The binder covers a patch of a DUF427 domain-containing protein from Maritalea where a hydrophobic, proline-rich loop lies near a short, charged helix and the C-terminal strand.

Target sequence: MINDIAPNARSVFADAIVRNPRNRDHYMHIQPVGVLVEIYVVDELIAQSEQAVWLQETGKTIYPPRIYLPKTDLRQELSVLDKKTHCPLKGDASYYSYYGKEIAWSYDIPFNFARTIKGLVSYWPERVRMEIGV

The binder is a nanobody, which starts as: QVQLQESGGGLVQPGGSLRLSCAASGRTSSRNLVSWFRQAPGKEREFVATANFSGWYALYADSVQGRFTVSRDNAKNTVYLQMNSLKPEDTAVYYCAIEVLDDDYKPKLYWGQGTQVTVSS

Predicted complex (target, then binder):
């Protein structure tokens, strides 16, 4: 049985390149999604934004793009986890849970050269449902 | 552990079509983020398409938008890249990749070995 559910979506090619000044091979492309994005957990709307961006990072390898939405477009309160990680391109990440499951992260104080991601939240695709261009 | 095997590459004339397959074994599901990349000789690997089938979304590079489509066969645990209206510029080795998030929320990206697509008269 063939499940062809994936609709066409906007291109991810970046309008800007953000590069780690200490490692020129570590960089990301950031581009507006350009359409409405909605994030759901078990049919509950968590976030809704027309200001989402795609972030495509290249480091030791090229990575799939990630969707980031402004934190101000959250429709539900997320719980802050006691987890922190560090990225030499983006800065320190904070992590968030909803109903006891980690679903999201953000870089609240990114490096100045990466300031375009300040105040944006990204979500684990395995833990949420994303609807794009609804 | 996940293993991926691409197939379906070959030689095709401009304007033709091919369907690439990415067969996955191990712990994968429709919730995993599946991506296609390609690498032409002398060029860096570039993004082609990504999809999350349980999230019901896909994203395509500008160069393939409207010509390529990602789909999945749940029964075979196989992801496809349907490539239509092929151009010589699509000549490359095509790779599939699947991101799996473990119980510690640590993403692992698994890659196939690649399949060659050649678009030539």
């Amino acid at each position: 049985m063939i499940n062809d559910i994936a609709p066409n979506a906007r291109s991810v090619f970046a309008d800007a390149i953000v590069r780690n000044p200490r490692n020129r091979d570590h960089y990301m492309h950031i581009q507006p999604v350009g359409v409405l994005v909605e994030i759901y957990v078990v049919d509950e709307l968590i976030a809704q934004s027309e200001q989402a961006v795609w972030l495509q990072e290249t480091g030791k390898t090229i990575y799939p793009p990630r969707i980031y939405l402004p934190k101000t477009d959250l429709r539900q309160e997320l719980s802050v986890l006691d987890k922190k990680t560090h990225c030499p391109l983006k800065g320190d990440a904070s992590y968030y849970s909803y109903y006891g499951k980690e679903i999201a992260w953000s870089y609240d104080i990114p490096f100045n050269f990466a300031r375009t991601i300040k105040g944006l939240v990204s979500y684990w695709p395995e833990r949420v449902r994303m609807e794009i261009g609804v | 552990q996940v293993q991926l095997q691409e197939s379906g590459g070959g030689l095709v004339q401009p304007g033709g079509s091919l369907r690439l397959s990415c067969a996955a074994s191990g712990r994968t599901s429709s919730r995993n983020l599946v991506s296609w990349f390609r690498q032409a000789p002398g060029k860096e690997r570039e993004f082609v398409a990504t999809a999350n089938f349980s999230g019901w979304y896909a994203l395509y590079a500008d160069s393939v938008q409207g010509r390529f489509t990602v789909s999945r066969d749940n029964a075979k645990n196989t992801v496809y890249l349907q490539m239509n209206s092929l151009k010589p510029e699509d000549t490359a080795v095509y790779y599939c990749a699947i991101e799996v998030l473990d119980d510690d929320y640590k993403p692992k990206l698994y890659w196939g070995q690649g399949t060659q697509v050649t678009v030539s008269s």

Numbering runs sequentially along each chain, not by an antibody scheme. All structures and outcomes here are computed, and none has been checked by experiment. Each step changes the best design so far, called the parent, and its changes are kept only if it ranks higher.

What happens with N32->K in CDR1 and L101->D in CDR3?

The variant ranks far lower than the parent. N32 hydrogen-bonds to target E126, which the lysine only grazes. L101 rests against target W124, E126 and R127 and bonds to E126 through its backbone, whereas the aspartate holds no stable contact. The binder shifts, and its Y105 and P107 lose their packing. An acid may be unwelcome beside E126, though either change could be responsible.

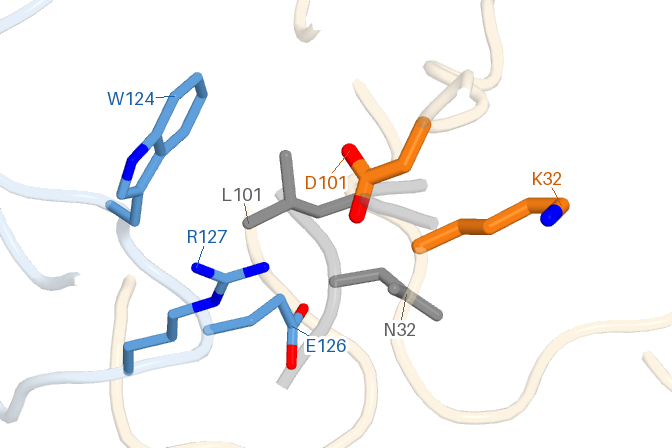
L101->D and N32->K near target W124, E126 and R127, with old side chains gray, new ones orange and target residues blue. The close-ups each come from a single predicted structure, whose polar contacts are dashed; some don't hold up in repeat predictions, and the text doesn't count them.

How do S35->G in CDR1 and Y105->S in CDR3 fare?

They are predicted to weaken binding greatly. S35 touches target P64, while Y105 lies against target E102 and R127 and hydrogen-bonds to the latter. Neither replacement keeps a steady contact, probably for lack of reach, and the binder moves.

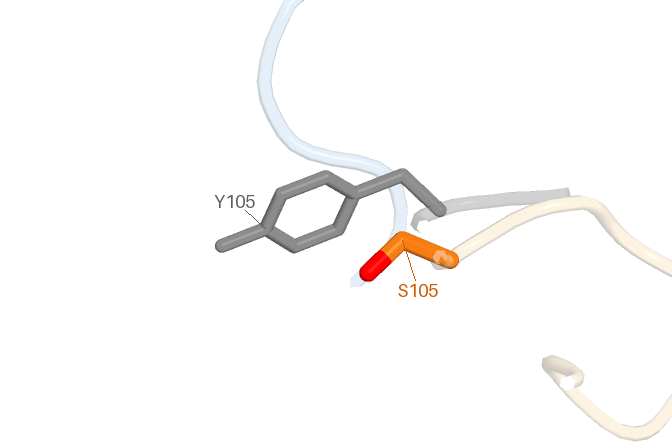
Y105->S, with the parent overlaid on the variant's pose.

What about V100->T and L101->F, both in CDR3?

This step underperforms in silico. The faint contact between V100 and target E126 disappears. F101 still meets target W124 and E126, but gives up leucine's contact with R127 and its backbone bond to E126. Binder N52 also loses its bond to target P125, so the larger ring may seat the binder less well against the helix.

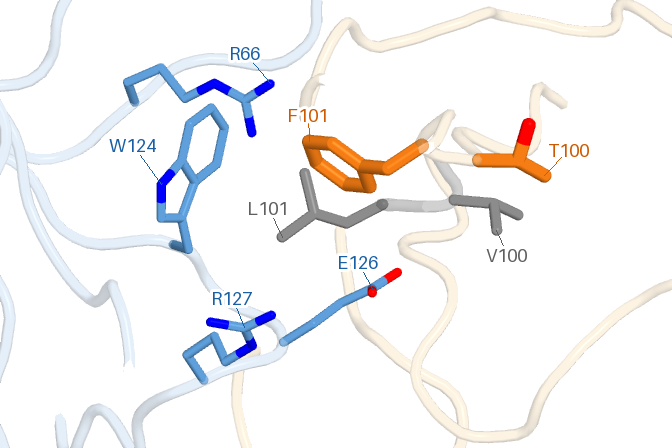
L101->F and V100->T beside target R66, W124, E126 and R127.

What follows from L33->V in CDR1 with N52->G in CDR2?

By the model, the variant is much less likely to bind. In the parent, L33 leans on target P64 and N52 hydrogen-bonds to the backbone of target P125. Valine is shorter and glycine has no side chain to make that bond, but the variant cannot be placed reliably, so this explanation is an inference.

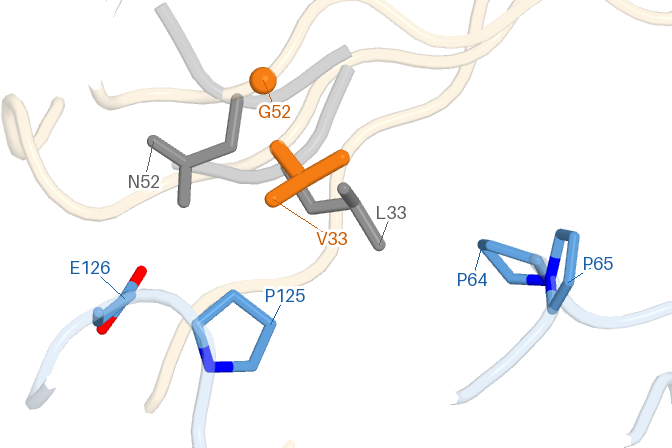
L33->V and N52->G overlaid on the parent's pose, near target P64, P65, P125 and E126.

How does the model treat R31->Y in CDR1 and Y57->R in CDR2?

It predicts far worse binding. R31 lies against target E126, and Y57 against target M130 and I132. No dependable pose emerges for the variant. Plausibly it suffers from removing a positive charge near an acid while adding one beside hydrophobic side chains.

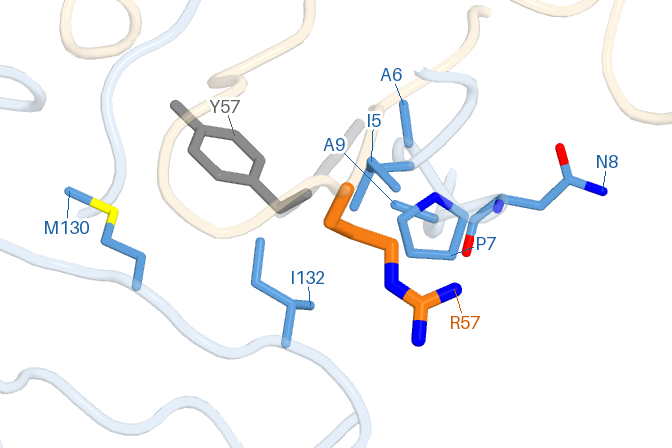
Y57->R overlaid on the parent's pose, with target I5 to A9, M130 and I132.

What if CDR1 takes R31->Q and N32->D?

The design ranks far lower. Both original residues meet target E126, R31 by packing and N32 by a hydrogen bond. The new contacts are too uncertain to describe, but the loop becomes more negative, which may repel that glutamate.

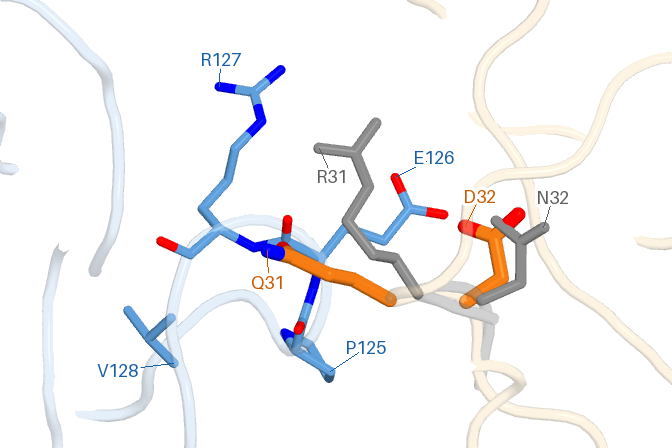
R31->Q and N32->D overlaid on the parent's pose, beside target P125 to V128.

Where do S35->I in CDR1 and E99->Y in CDR3 lead?

In silico, the pair underperforms badly. S35 sits against target P64, and E99 forms a salt bridge with target R66. The model settles on no clear arrangement for the variant. Tyrosine cannot supply the charge for that bridge, and the added bulk may crowd the interface.

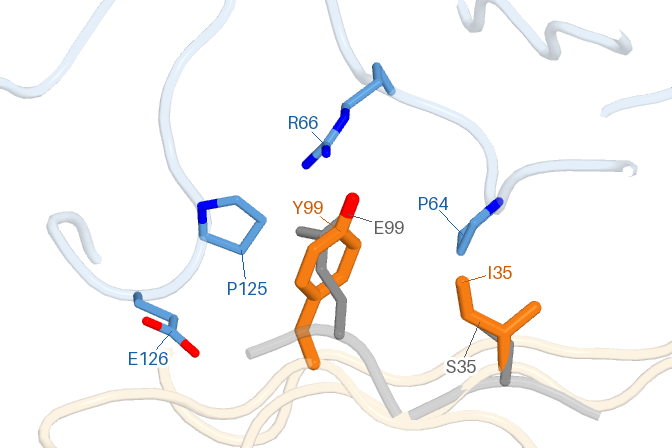
E99->Y and S35->I overlaid on the parent's pose, with target P64, R66, P125 and E126.

What is the effect of Y57->L and L59->F in CDR2?

They are predicted to weaken binding. Position 57 keeps target I132 but trades M130 for W54. Position 59 keeps target W54 and P65 but loses A9. Both replacements are hydrophobic, which suggests that shape matters here as well as greasiness.

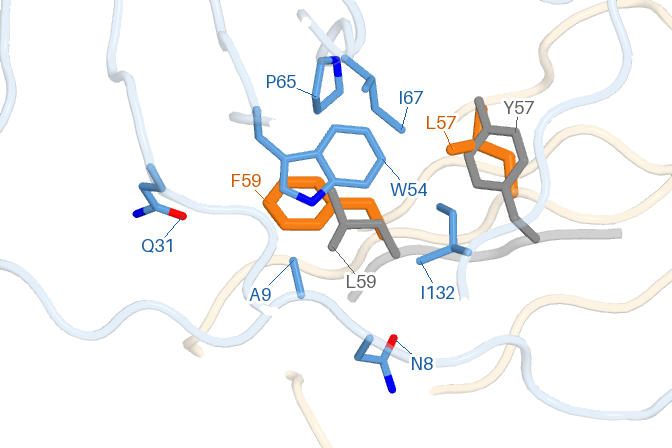
L59->F and Y57->L among target A9, W54, P65, I67 and I132.

And F53->Y with Y57->F, also in CDR2?

The model finds this variant far less likely to bind and gives it no trustworthy pose. F53 has no lasting contact with the target, while Y57 rests on target M130 and I132. Only a hydroxyl is added at one site and removed at the other, and the contacts do not explain so large a drop.

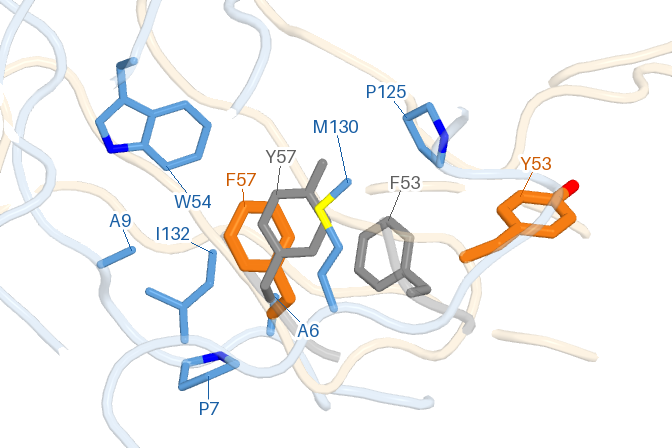
Y57->F and F53->Y overlaid on the parent's pose, near target W54, P125, M130 and I132.

How do L33->Y in CDR1 and W56->F in CDR2 compare with the parent?

They rank far below it. L33 contacts target P64, and W56 just brushes target I5, A6 and P7. Tyrosine may be too large for position 33, but the variant's placement is unresolved and the two effects cannot be separated.

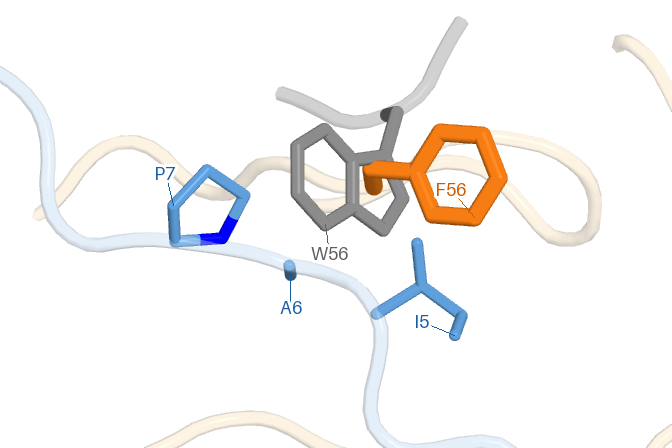
W56->F overlaid on the parent's pose, beside target I5, A6 and P7.

What comes of T50->Q and S54->R in CDR2?

The pair is predicted to strengthen binding greatly, and this variant becomes the parent. T50 simply touches target P65, whereas Q50 also hydrogen-bonds to its backbone. S54 hardly reaches target R129, but R54 lies along it and bonds to the backbone of target E126 and V128. Binder W56 gains a backbone bond with target I132, while binder S35 and F37 lose their packing against target P64. Longer hydrogen-bond donors seem to reach backbone that the short ones cannot, though neither change is tested alone.

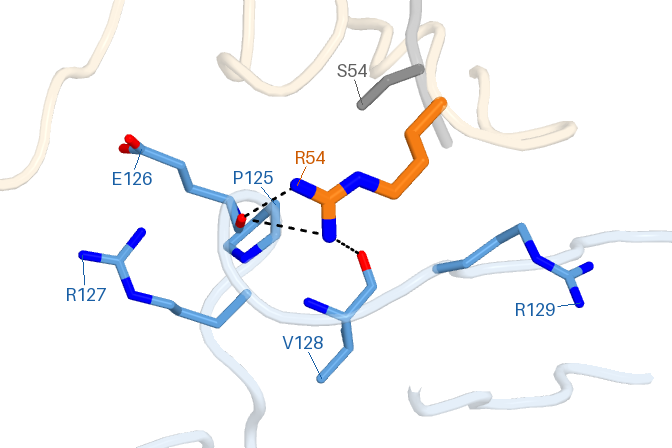
S54->R with target P125, E126, R127, V128 and R129.

What do R31->K in CDR1 and W56->H in CDR2 do?

This step outperforms the parent in silico, and both changes are carried forward. R31 by now only skims target P125 and E126, while K31 settles against E126. H56 keeps tryptophan's backbone pairing with target M130 and I132 and its contact with E131, and adds hydrogen bonds to E131 from both backbone and side chain. Binder F37 also picks up target Y63. A smaller, more polar ring may suit this acidic spot on the strand, although the lysine could share the credit.

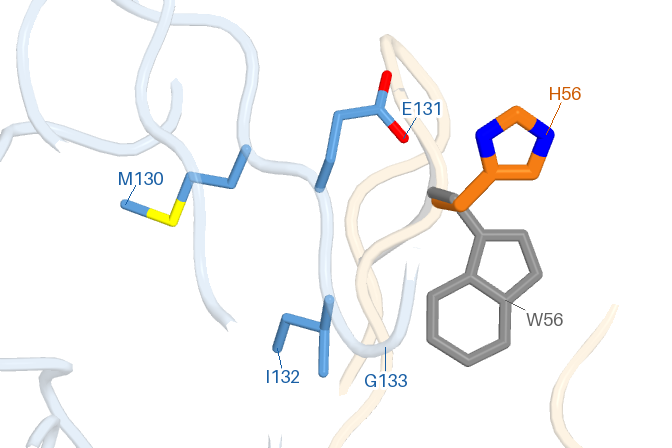
W56->H alongside target M130, E131, I132 and G133.

How does S35->G in CDR1 fare with Y105->Q in CDR3?

Predicted binding is far worse, with no reliable pose. S35 now scarcely meets target P64, but Y105 still lies against target E102 and R127 and bonds to R127. Losing the ring is a plausible cause, yet the earlier step with Y105->S also carries S35->G, so the glycine may contribute to both results.

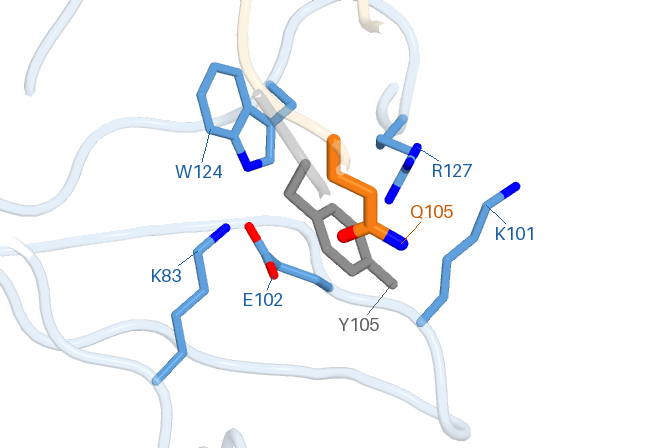
Y105->Q near target K83, K101, E102, W124 and R127.

What about H56->T in CDR2 and Y105->L in CDR3?

The variant ranks lower. T56 still bonds to the backbone of target M130 and I132 and touches E131, but loses the hydrogen bonds to E131. L105 keeps target E102 and lets go of R127. As the binder shifts, its K31 and L59 gain contacts, but N52 and R54 lose their bonds to the target backbone, and R54 nears the like charge of target R129. The lost hydrogen bonds probably outweigh the new packing.

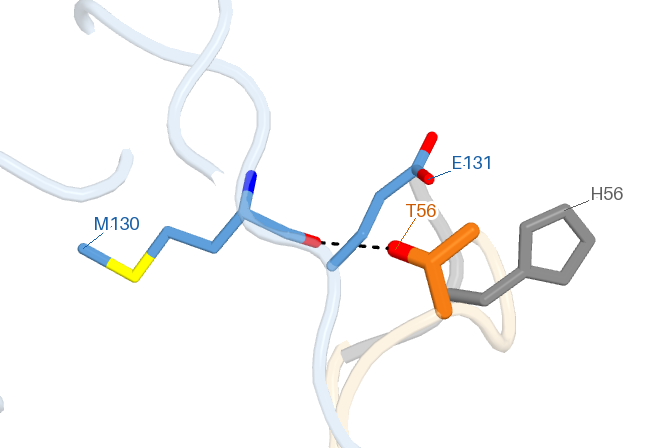
H56->T beside target M130 and E131.

What happens with Y57->L in CDR2 and E99->Y in CDR3?

This step underperforms in silico by a wide margin, and the binder adopts a different pose. Y57 sits on target I67, M130 and I132, whereas L57 lands by target D15, A16, I17 and H29. Position 99 exchanges its salt bridge to target R66 for packing along target I62 to P65. Both steps containing E99->Y rank far lower, which suggests that the bridge helps orient the binder, though neither isolates it.

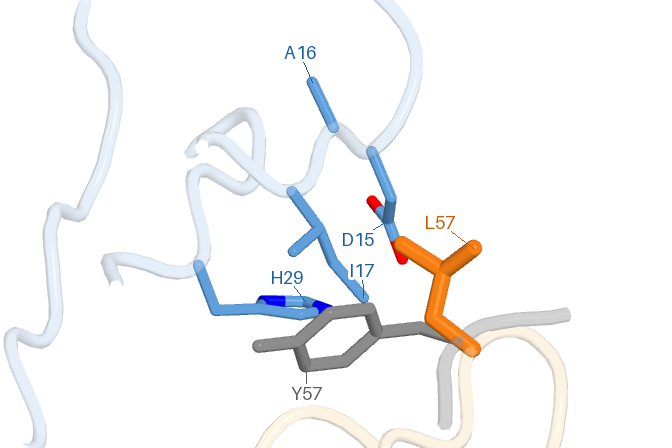
Y57->L near target D15, A16, I17 and H29, with the parent overlaid on the variant's pose.

Which design ranks highest overall?

It is the one carrying R31->K, T50->Q, S54->R and W56->H, which ranks far above the start and has a confidently predicted interface.

Its sequence is: QVQLQESGGGLVQPGGSLRLSCAASGRTSSKNLVSWFRQAPGKEREFVAQANFRGHYALYADSVQGRFTVSRDNAKNTVYLQMNSLKPEDTAVYYCAIEVLDDDYKPKLYWGQGTQVTVSS

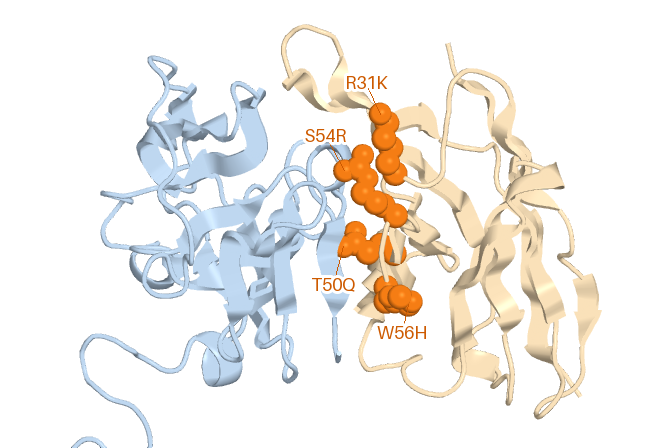
The whole final complex, with the target pale blue, the binder pale orange and the side chains that differ from the start as orange spheres.

What does this target want from a binder?

The predictions favor hydrophobic cover for the target's I62 to P65 loop, supplied by binder F37, F47, L109 and W111. In CDR2 they favor polar side chains that reach the target backbone, namely Q50, N52 and R54, with H56 bonding to target E131. Next to these, binder Y57 and L59 cover target I67 and I132.

Around the target's W124 to R127 stretch, the favored binder offers a positive K31, a neutral hydrogen-bonding N32, leucines at 33 and 101, and a tyrosine at 105. An acid at binder position 99 pairs with target R66.

Because the changes come in pairs, lessons about single positions remain inferences. Within that limit, the predictions argue against acids facing target E126, glycine at binder positions 35 or 52, and replacing binder L33, Y57, E99, L101 or Y105.